Designing a nanobody against an archaeal DUF4258 protein

The starting design is a 120-residue nanobody (VHH) set against a DUF4258 domain-containing protein from unclassified archaea. The target sequence may be just one domain of that protein. Every structure and outcome here is the prediction of a structural model, plausible but unverified by experiment.

Target: MVVEGHLIKKKMKINDFLDYVKNYDNDSIECTKHTFFRFSDKQINDWMNCEKVKTYIKGNIPLFIGEQNNGCYAVFYQFEQKKAIKIIVDVKPEKIKIVTLYVVDKKSIPKKIK

Starting design: QVQLQESGGGLVQAGGSLRLSCAASGSVFNIFLMGWYRQAPGKQRELLASIFLVGKANYADSVKDRFTISRDNAKNTVYLQINSLKPEDTAVYYCNSEKLVRGLIFYEYWGQGTQVTVSS

Predicted starting complex, target first:
């Protein structure tokens, strides 16, 4: 499955996201068979197991979080000076699904959404 | 690249305390985990404590009653308060950091270490 970008319609406060993630135990955050679809087999070995992504999300502070038009959240983390890692999550009452992740230019982070 | 510089080690009497510091420099904007390890002569390096960017700390059982890790994100500095020191705490103490680097790899960086010597 190819995951296409979705329009970000609404900004979410960083602390609200951190509180959501804090309230889910490690087994309540899960990946899908498509989470790492955009990565080569070479990249999967070191970064791309689900436990590392869970740890990264639970321990890190995002630059920006936006609600997409499909109801998922786009979470952007600092990666390199001009790059961010974009993680798409679907937040349900009992679990968080890590839909996909990939590197984007920081210019793609919305500047004028409240 | 990340450079880590430890300080605060030295000679201290048993029962005493030290506060170790580790300042990170370079590409620090994407460091999410920092920690402290130690290594005594002839022993394997052991994890003592780690702390995430969000402030969540983890401790080895052997030290959780005596050691406290904290971080100042504005200064990119992590601290280890080590109390009630015993001669068996004598070791080189190393700062460690982990970040996501190019190629989407979690890479570890290490400081040069600072010696802690506890006399009886």
């Amino acid at each position: 499955m190819v995951v296409e970008g979705h329009l970000i319609k609404k900004k979410m406060k960083i602390n609200d996201f951190l509180d959501y993630v804090k309230n889910y135990d490690n087994d309540s955050i899960e990946c899908t068979k498509h989470t790492f679809f955009r990565f080569s087999d070479k990249q999967i070995n070191d970064w791309m197991n689900c436990e590392k992504v869970k740890t990264y999300i639970k321990g890190n502070i995002p630059l920006f979080i936006g609600e997409q038009n499909n109801g998922c959240y786009a979470v952007f983390y600092q990666f390199e000076q001009k790059k961010a890692i974009k993680i798409i999550v679907d937040v349900k009452p009992e679990k968080i699904k890590i839909v996909t992740l990939y590197v984007v230019d920081k210019k793609s982070i919305p500047k004028k959404i409240k | 690249q990340v450079q880590l510089q430890e300080s605060g080690g030295g000679l201290v009497q048993a029962g005493g305390s030290l506060r170790l510091s580790c300042a990170a420099s370079g590409s620090v904007f994407n460091i999410f985990l920092m920690g402290w390890y130690r290594q005594a002569p002839g022993k394997q390096r052991e994890l003592l404590a780690s702390i995430f960017l969000v402030g969540k700390a983890n401790y080895a059982d052997s030290v959780k009653d005596r050691f406290t890790i904290s971080r100042d994100n504005a200064k990119n500095t992590v601290y280890l308060q080590i109390n009630s020191l015993k001669p068996e705490d004598t070791a080189v103490y190393y700062c460690n950091s982990e970040k996501l680097v190019r190629g989407l790899i979690f890479y570890e960086y290490w400081g040069q270490g600072t010696q802690v010597t506890v006399s009886s």

Residues are numbered sequentially along each chain, without an antibody numbering scheme. All three of the binder's CDR loops meet the target. In CDR1, F29 and N30 lie along the target's Q78 to Q81, while F32 rests near its helical T55 and Y56. CDR2 sits where that helix gives way to a loop, at the target's G59 to I61. CDR3 lays L100, L104 and F106 on a largely aromatic target surface that includes W47, Y56 and F79, and its E98 and R102 form salt bridges with the target's K52 and E80.

Each mutant below carries substitutions in the binder and is compared with the template, meaning the best design up to that point.

1. What happens when L53W in CDR2 is combined with V101K in CDR3? The pair is predicted to be severely damaging. The binder's L53 lies against the target's N60 and I61 and shares a backbone hydrogen bond with G59, whereas V101 only grazes the target's F79. The model cannot place the mutant reliably. Either the added bulk or the new charge could be responsible.

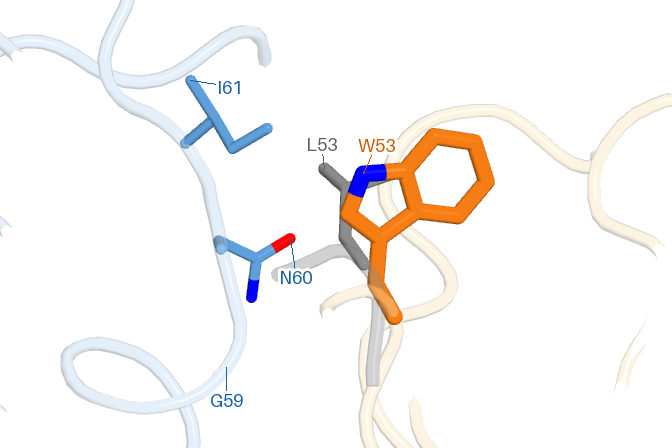
L53W beside the target's G59, N60 and I61, with the old side chain in gray, the new one in orange and target residues in blue. Dashes in these pictures mark polar contacts in a single prediction; the description keeps to bonds found in a majority of the models.

2. How does L100S fare in CDR3? It comes out far behind in the prediction. The leucine nestles among the target's W47, Y56, F79 and I85, and with serine there is no dependable binding position. A short, polar side chain probably leaves this hydrophobic patch unfilled.

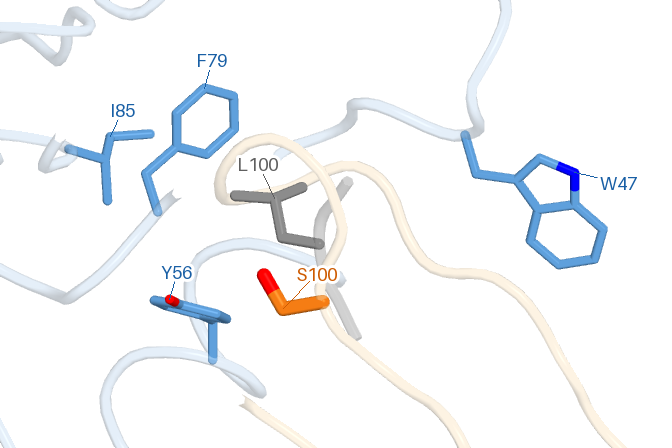
L100S with the target's W47, Y56, F79 and I85.

3. What about I105L, which exchanges one isomer for another in CDR3? This is predicted to be damaging. The isoleucine only brushes the target's W47, yet the mutant's placement becomes uncertain. So light a contact does not explain the result, although branching near the backbone may help shape the loop.

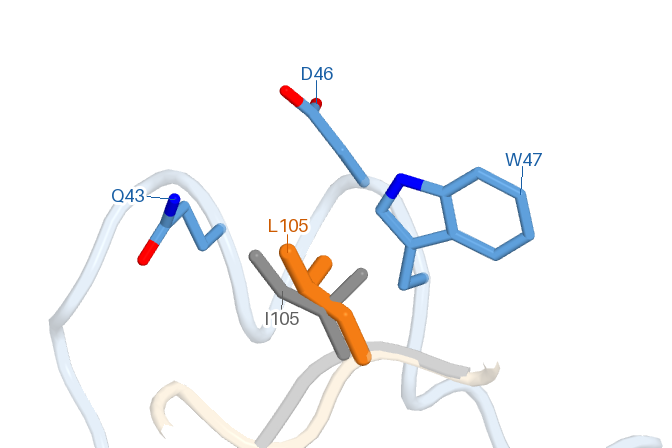
I105L near the target's Q43, D46 and W47.

4. Can leucine stand in for the next CDR3 residue, as F106L? The mutant falls far behind in the prediction. The phenylalanine sits against the target's W47, K52 and Y56, and without it the model finds no convincing arrangement. Leucine is hydrophobic too, so the size and flat face of the ring are likely to matter.

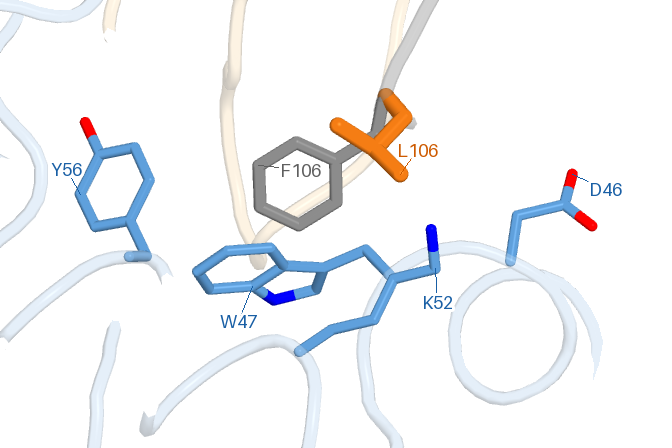
F106L, overlaid on the template's pose, with the target's D46, W47, K52 and Y56.

5. What does V54W do in CDR2? It is predicted to be highly damaging. The valine tucks against the target's G59 and N60, with a backbone hydrogen bond to G59, while the mutant cannot be positioned with confidence. Where two backbones approach this closely, there may be no room for tryptophan.

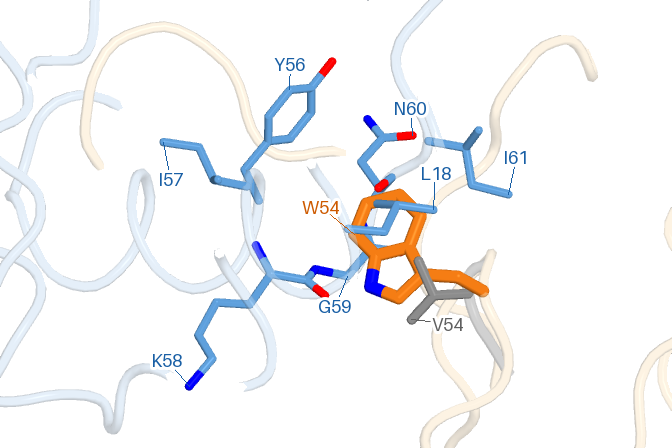
V54W, overlaid on the template's pose, near the target's L18 and Y56 to I61.

6. How does CDR2 respond to L53P? The substitution is predicted to be advantageous, and this mutant becomes the template. Proline still rests on the target's N60 and I61 but, having no amide hydrogen, gives up the backbone bond to G59. Meanwhile the binder's V54 reaches the target's L18, and its L100 reaches M48. The rigid ring may hold the loop in a shape that seats the whole binder better.

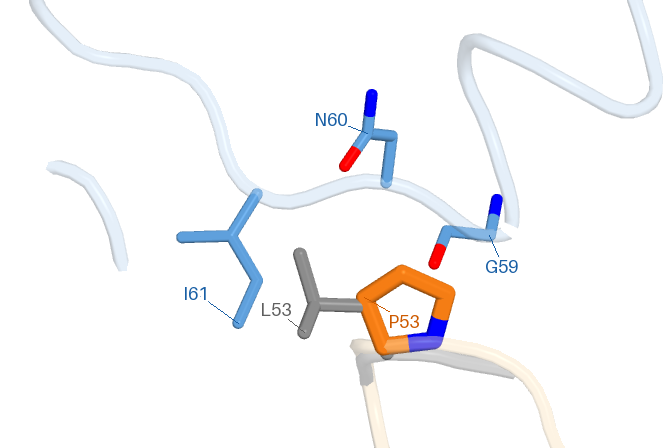
L53P beside the target's G59, N60 and I61.

7. What follows from V54T, next to the proline? The prediction puts it far behind. The valine now contacts the target's L18 as well as G59 and N60, and the threonine mutant has no trustworthy placement. Threonine is almost the same shape but trades a methyl for a hydroxyl. Taken with V54W, this suggests a site that needs something both compact and nonpolar.

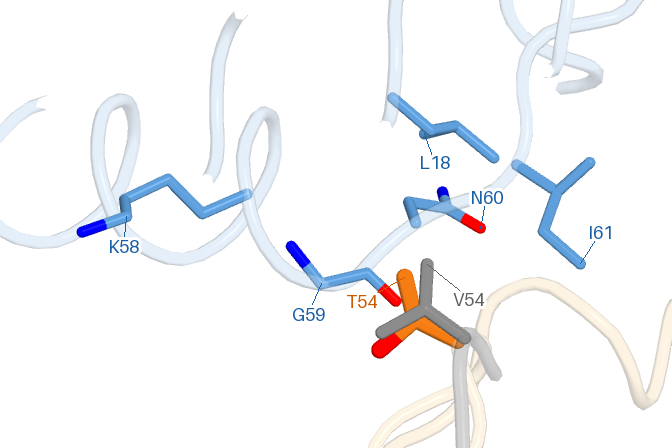
V54T, overlaid on the template's pose, with the target's L18 and K58 to I61.

8. What if the CDR3 phenylalanine gains a hydroxyl, in F106Y? This is predicted to be very damaging. In the current template F106 lies against the target's M48, K52 and Y56, but tyrosine keeps only K52, and the binder's L100 also loses M48. The hydroxyl probably pushes the ring out of place, so being aromatic does not seem to be enough.

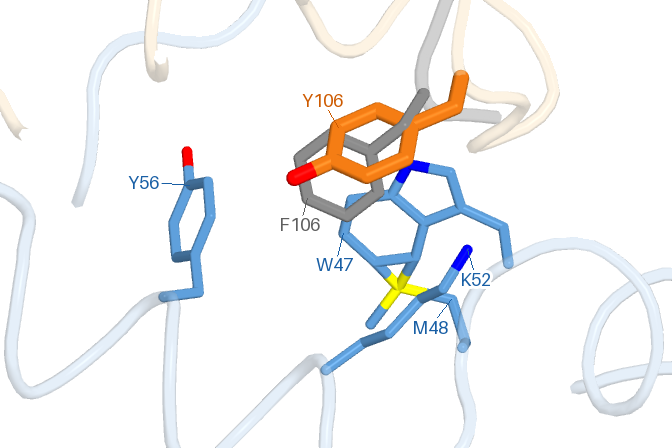
F106Y among the target's W47, M48, K52 and Y56.

9. How does P53K in CDR2 compare? It comes out far behind in the prediction. Lysine keeps the contacts with the target's N60 and I61 and restores the backbone hydrogen bond to G59, but the binder's V54 slips off the target's L18. The recovered bond appears to be worth less than the loop shape that proline supports.

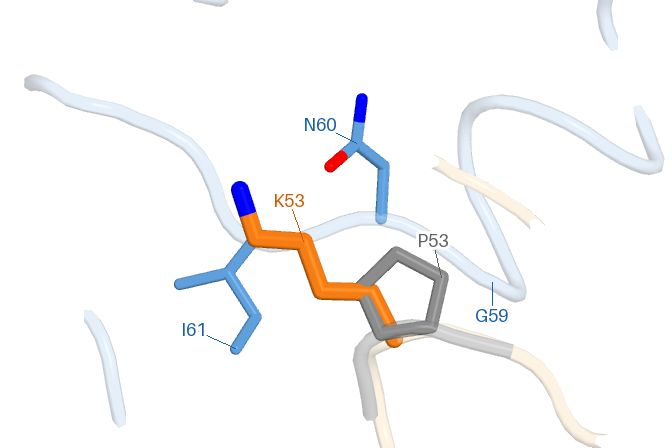
P53K beside the target's G59, N60 and I61.

10. Turning to CDR1, what is the effect of F32M? Heavy damage is predicted. The phenylalanine covers the target's T55, Y56, G59 and N60 at the end of the helix, and the methionine mutant settles into no reliable position. A flexible chain presumably cannot cover this surface as a rigid ring does.

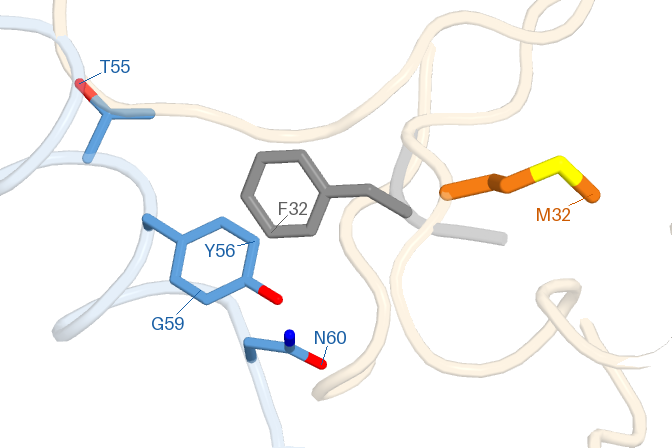
F32M, overlaid on the template's pose, with the target's T55, Y56, G59 and N60.

11. And P53H, which offers CDR2 a different kind of ring? The mutant lands far behind in the prediction. Proline's fit against the target's N60 and I61 gives way to an uncertain complex. Histidine's ring does not close onto the backbone, so it is unlikely to restrain the loop in the same way.

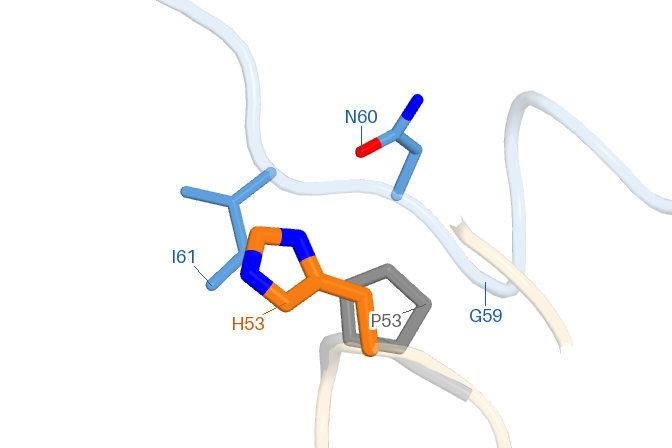
P53H beside the target's G59, N60 and I61.

12. What comes of N30G in CDR1 together with R102L in CDR3? The pair comes out ahead in the prediction, and both substitutions enter the template. The asparagine leans on the target's F79 and hydrogen-bonds to its backbone, whereas glycine only skims Q78 and F79. The arginine has already lost its starting salt bridge and merely brushes the target's F79 and E80, as does the leucine. These contacts do not explain the gain, and neither substitution can be credited alone.

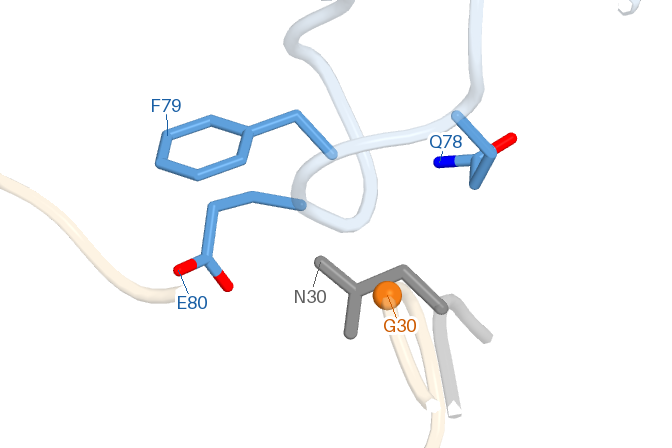
N30G near the target's Q78, F79 and E80.

13. How does F52L play out in CDR2? It is predicted to be damaging. The binder's F52 spans the target's T55 and G59, while leucine reaches only G59. Glycine leaves an exposed stretch of helix, and a broad ring is probably better at covering it along with the threonine one turn away.

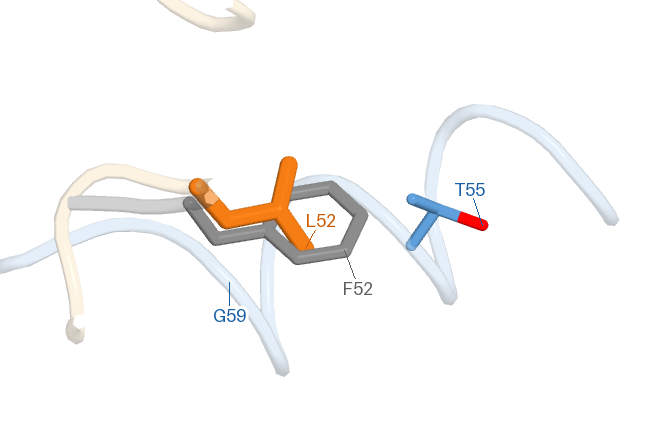
F52L with the target's T55 and G59.

14. What does the small side chain of P53A bring to CDR2? This mutant comes out behind in the prediction. Alanine recovers the backbone bond to the target's G59 and keeps I61, but lets go of N60, and the binder's F32 loses G59. The setback is milder than with lysine or histidine, which suggests that compactness helps but does not replace proline's rigidity.

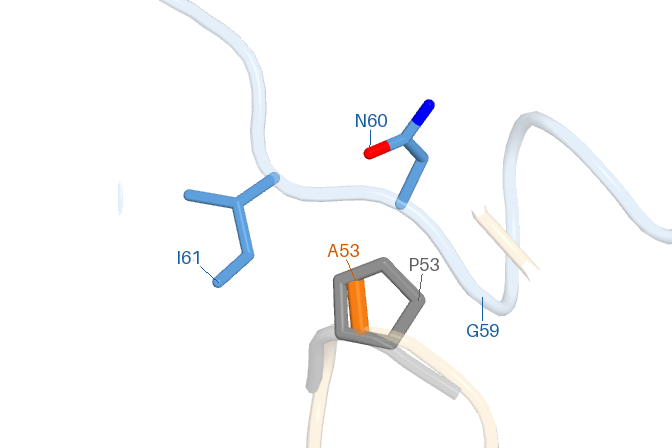
P53A beside the target's G59, N60 and I61.

15. What about alanine one position earlier, F52A? The substitution is predicted to be severely damaging. With the ring removed from the target's T55 and G59, the model is unsure where the binder sits. The order of phenylalanine, then leucine, then alanine fits a need for broad nonpolar coverage here.

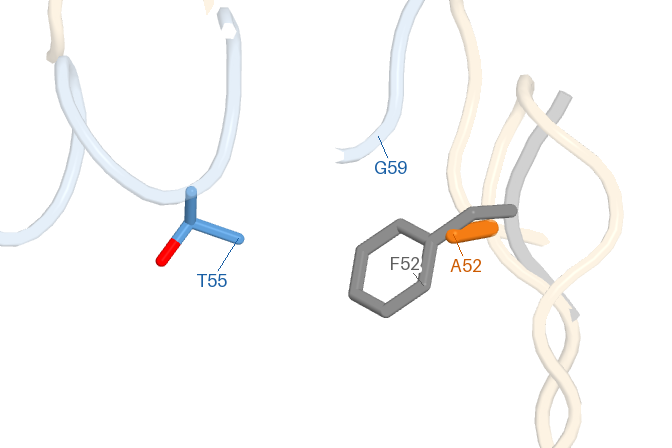
F52A, overlaid on the template's pose, with the target's T55 and G59.

16. How does CDR3 take L100Y and L104D together? They come out far behind in the prediction. Both leucines contact the target's M48, F79 and I85, with L100 also on Y56 and L104 on F39. No credible arrangement emerges for the mutant. Tyrosine may crowd the patch, and aspartate would bring a charge into oily surroundings, but their effects cannot be separated.

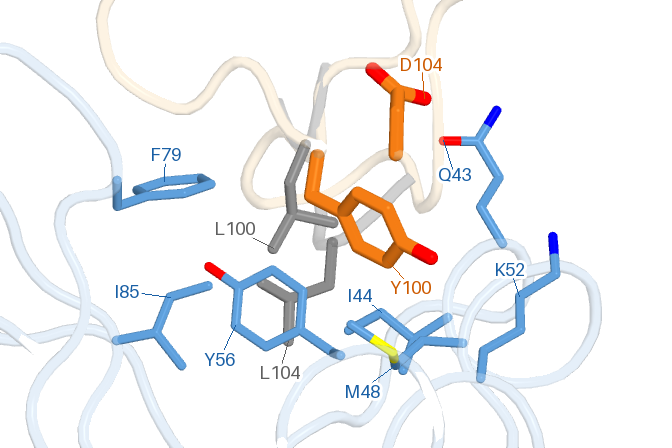
L100Y and L104D, overlaid on the template's pose, with target residues including M48, Y56, F79 and I85.

17. Back in CDR1, where does F32Y lead? It is predicted to be highly damaging. Tyrosine preserves the ring that lies over the target's T55, Y56, G59 and N60, yet the mutant's position is unreliable. Considering methionine as well, this site seems to need a flat ring with no polar tip.

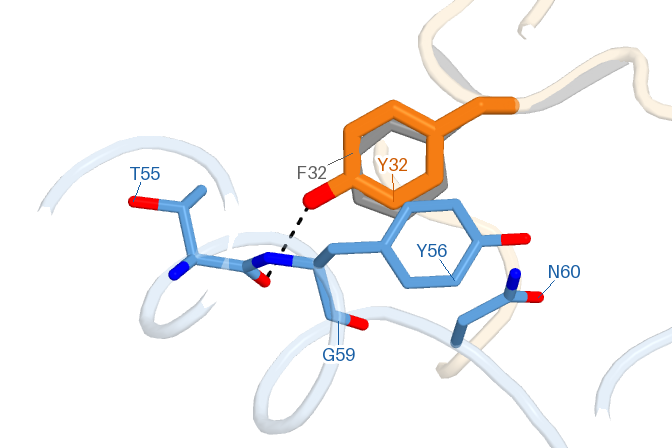
F32Y with the target's T55, Y56, G59 and N60.

18. What difference does L102Y make in CDR3? It is predicted to be tolerated, coming out about level, and the template keeps its leucine. The leucine only grazes the target's F79 and E80, while tyrosine settles against the target's F79 and V103. There seems to be room here, but added contact does not automatically improve a design.

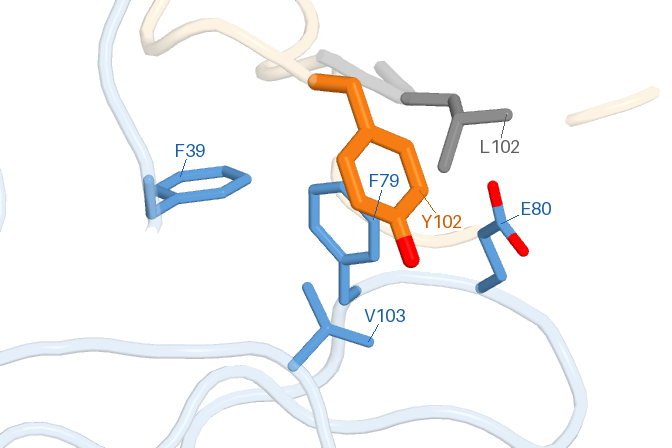
L102Y near the target's F39, F79, E80 and V103.

19. What happens with V101T, also in CDR3? The substitution is predicted to be advantageous and is carried forward. Valine lightly touches the target's F79 and E80, and threonine only F79. Elsewhere, the binder's E98 regains the salt bridge to the target's K52 seen in the starting design, and its L102 closes onto F79 and E80. The benefit is probably indirect, with a polar residue at a mostly exposed position letting the loop settle.

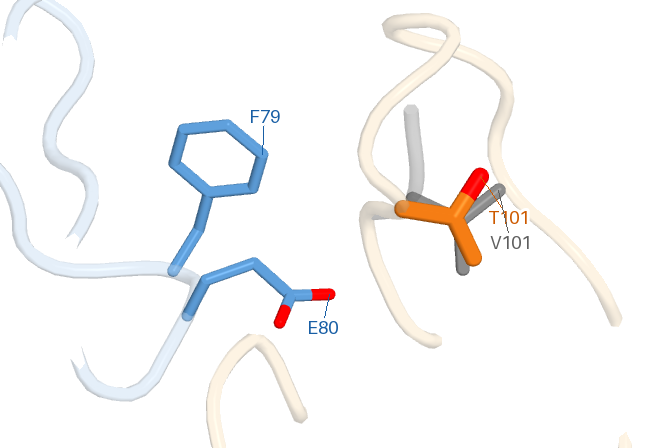
V101T near the target's F79 and E80.

The best design overall carries N30G, L53P, V101T and R102L. It comes out far ahead of the starting design in the prediction, with a confidently modelled interface.

Final design: QVQLQESGGGLVQAGGSLRLSCAASGSVFGIFLMGWYRQAPGKQRELLASIFPVGKANYADSVKDRFTISRDNAKNTVYLQINSLKPEDTAVYYCNSEKLTLGLIFYEYWGQGTQVTVSS

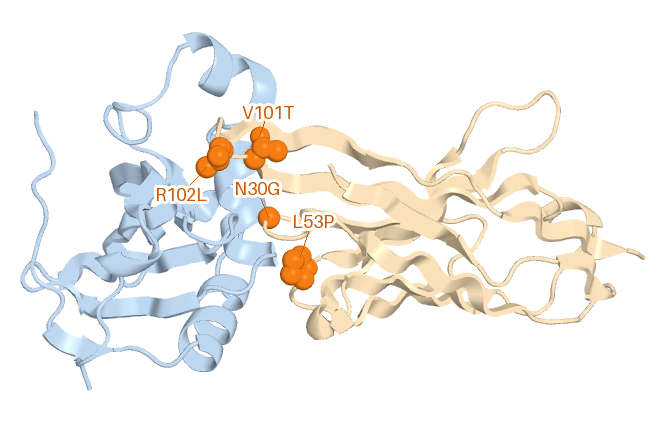
The final complex, with the target in pale blue, the binder in pale orange and the side chains that differ from the start as orange spheres.

What does this target want from a binder? The predictions favor closely fitted nonpolar side chains on two neighboring surfaces. Around the target's T55 to I61, they favor phenylalanine at binder positions 32 and 52, proline at 53 and a compact, nonpolar valine at 54. On the patch around the target's Y56, F79 and I85, they favor leucine at binder position 100 and phenylalanine at 106, with isoleucine at 105 beside the target's W47. The binder's L104 also fills this patch, though it is never changed alone.

Polar contacts complete the modelled interface: the binder's E98 pairs with the target's K52, and the backbones of its G30, V54 and G103 hydrogen-bond to the target's F79, G59 and Q43, respectively. At the edge, threonine is preferred to valine at binder position 101, and 102 accepts leucine or tyrosine.

The predictions argue against hydroxyls at binder positions 32, 54, 100 and 106, against removing the rings at 32, 52 and 106, and against tryptophan at 54. They also argue against giving up the proline at 53, even to recover a backbone hydrogen bond.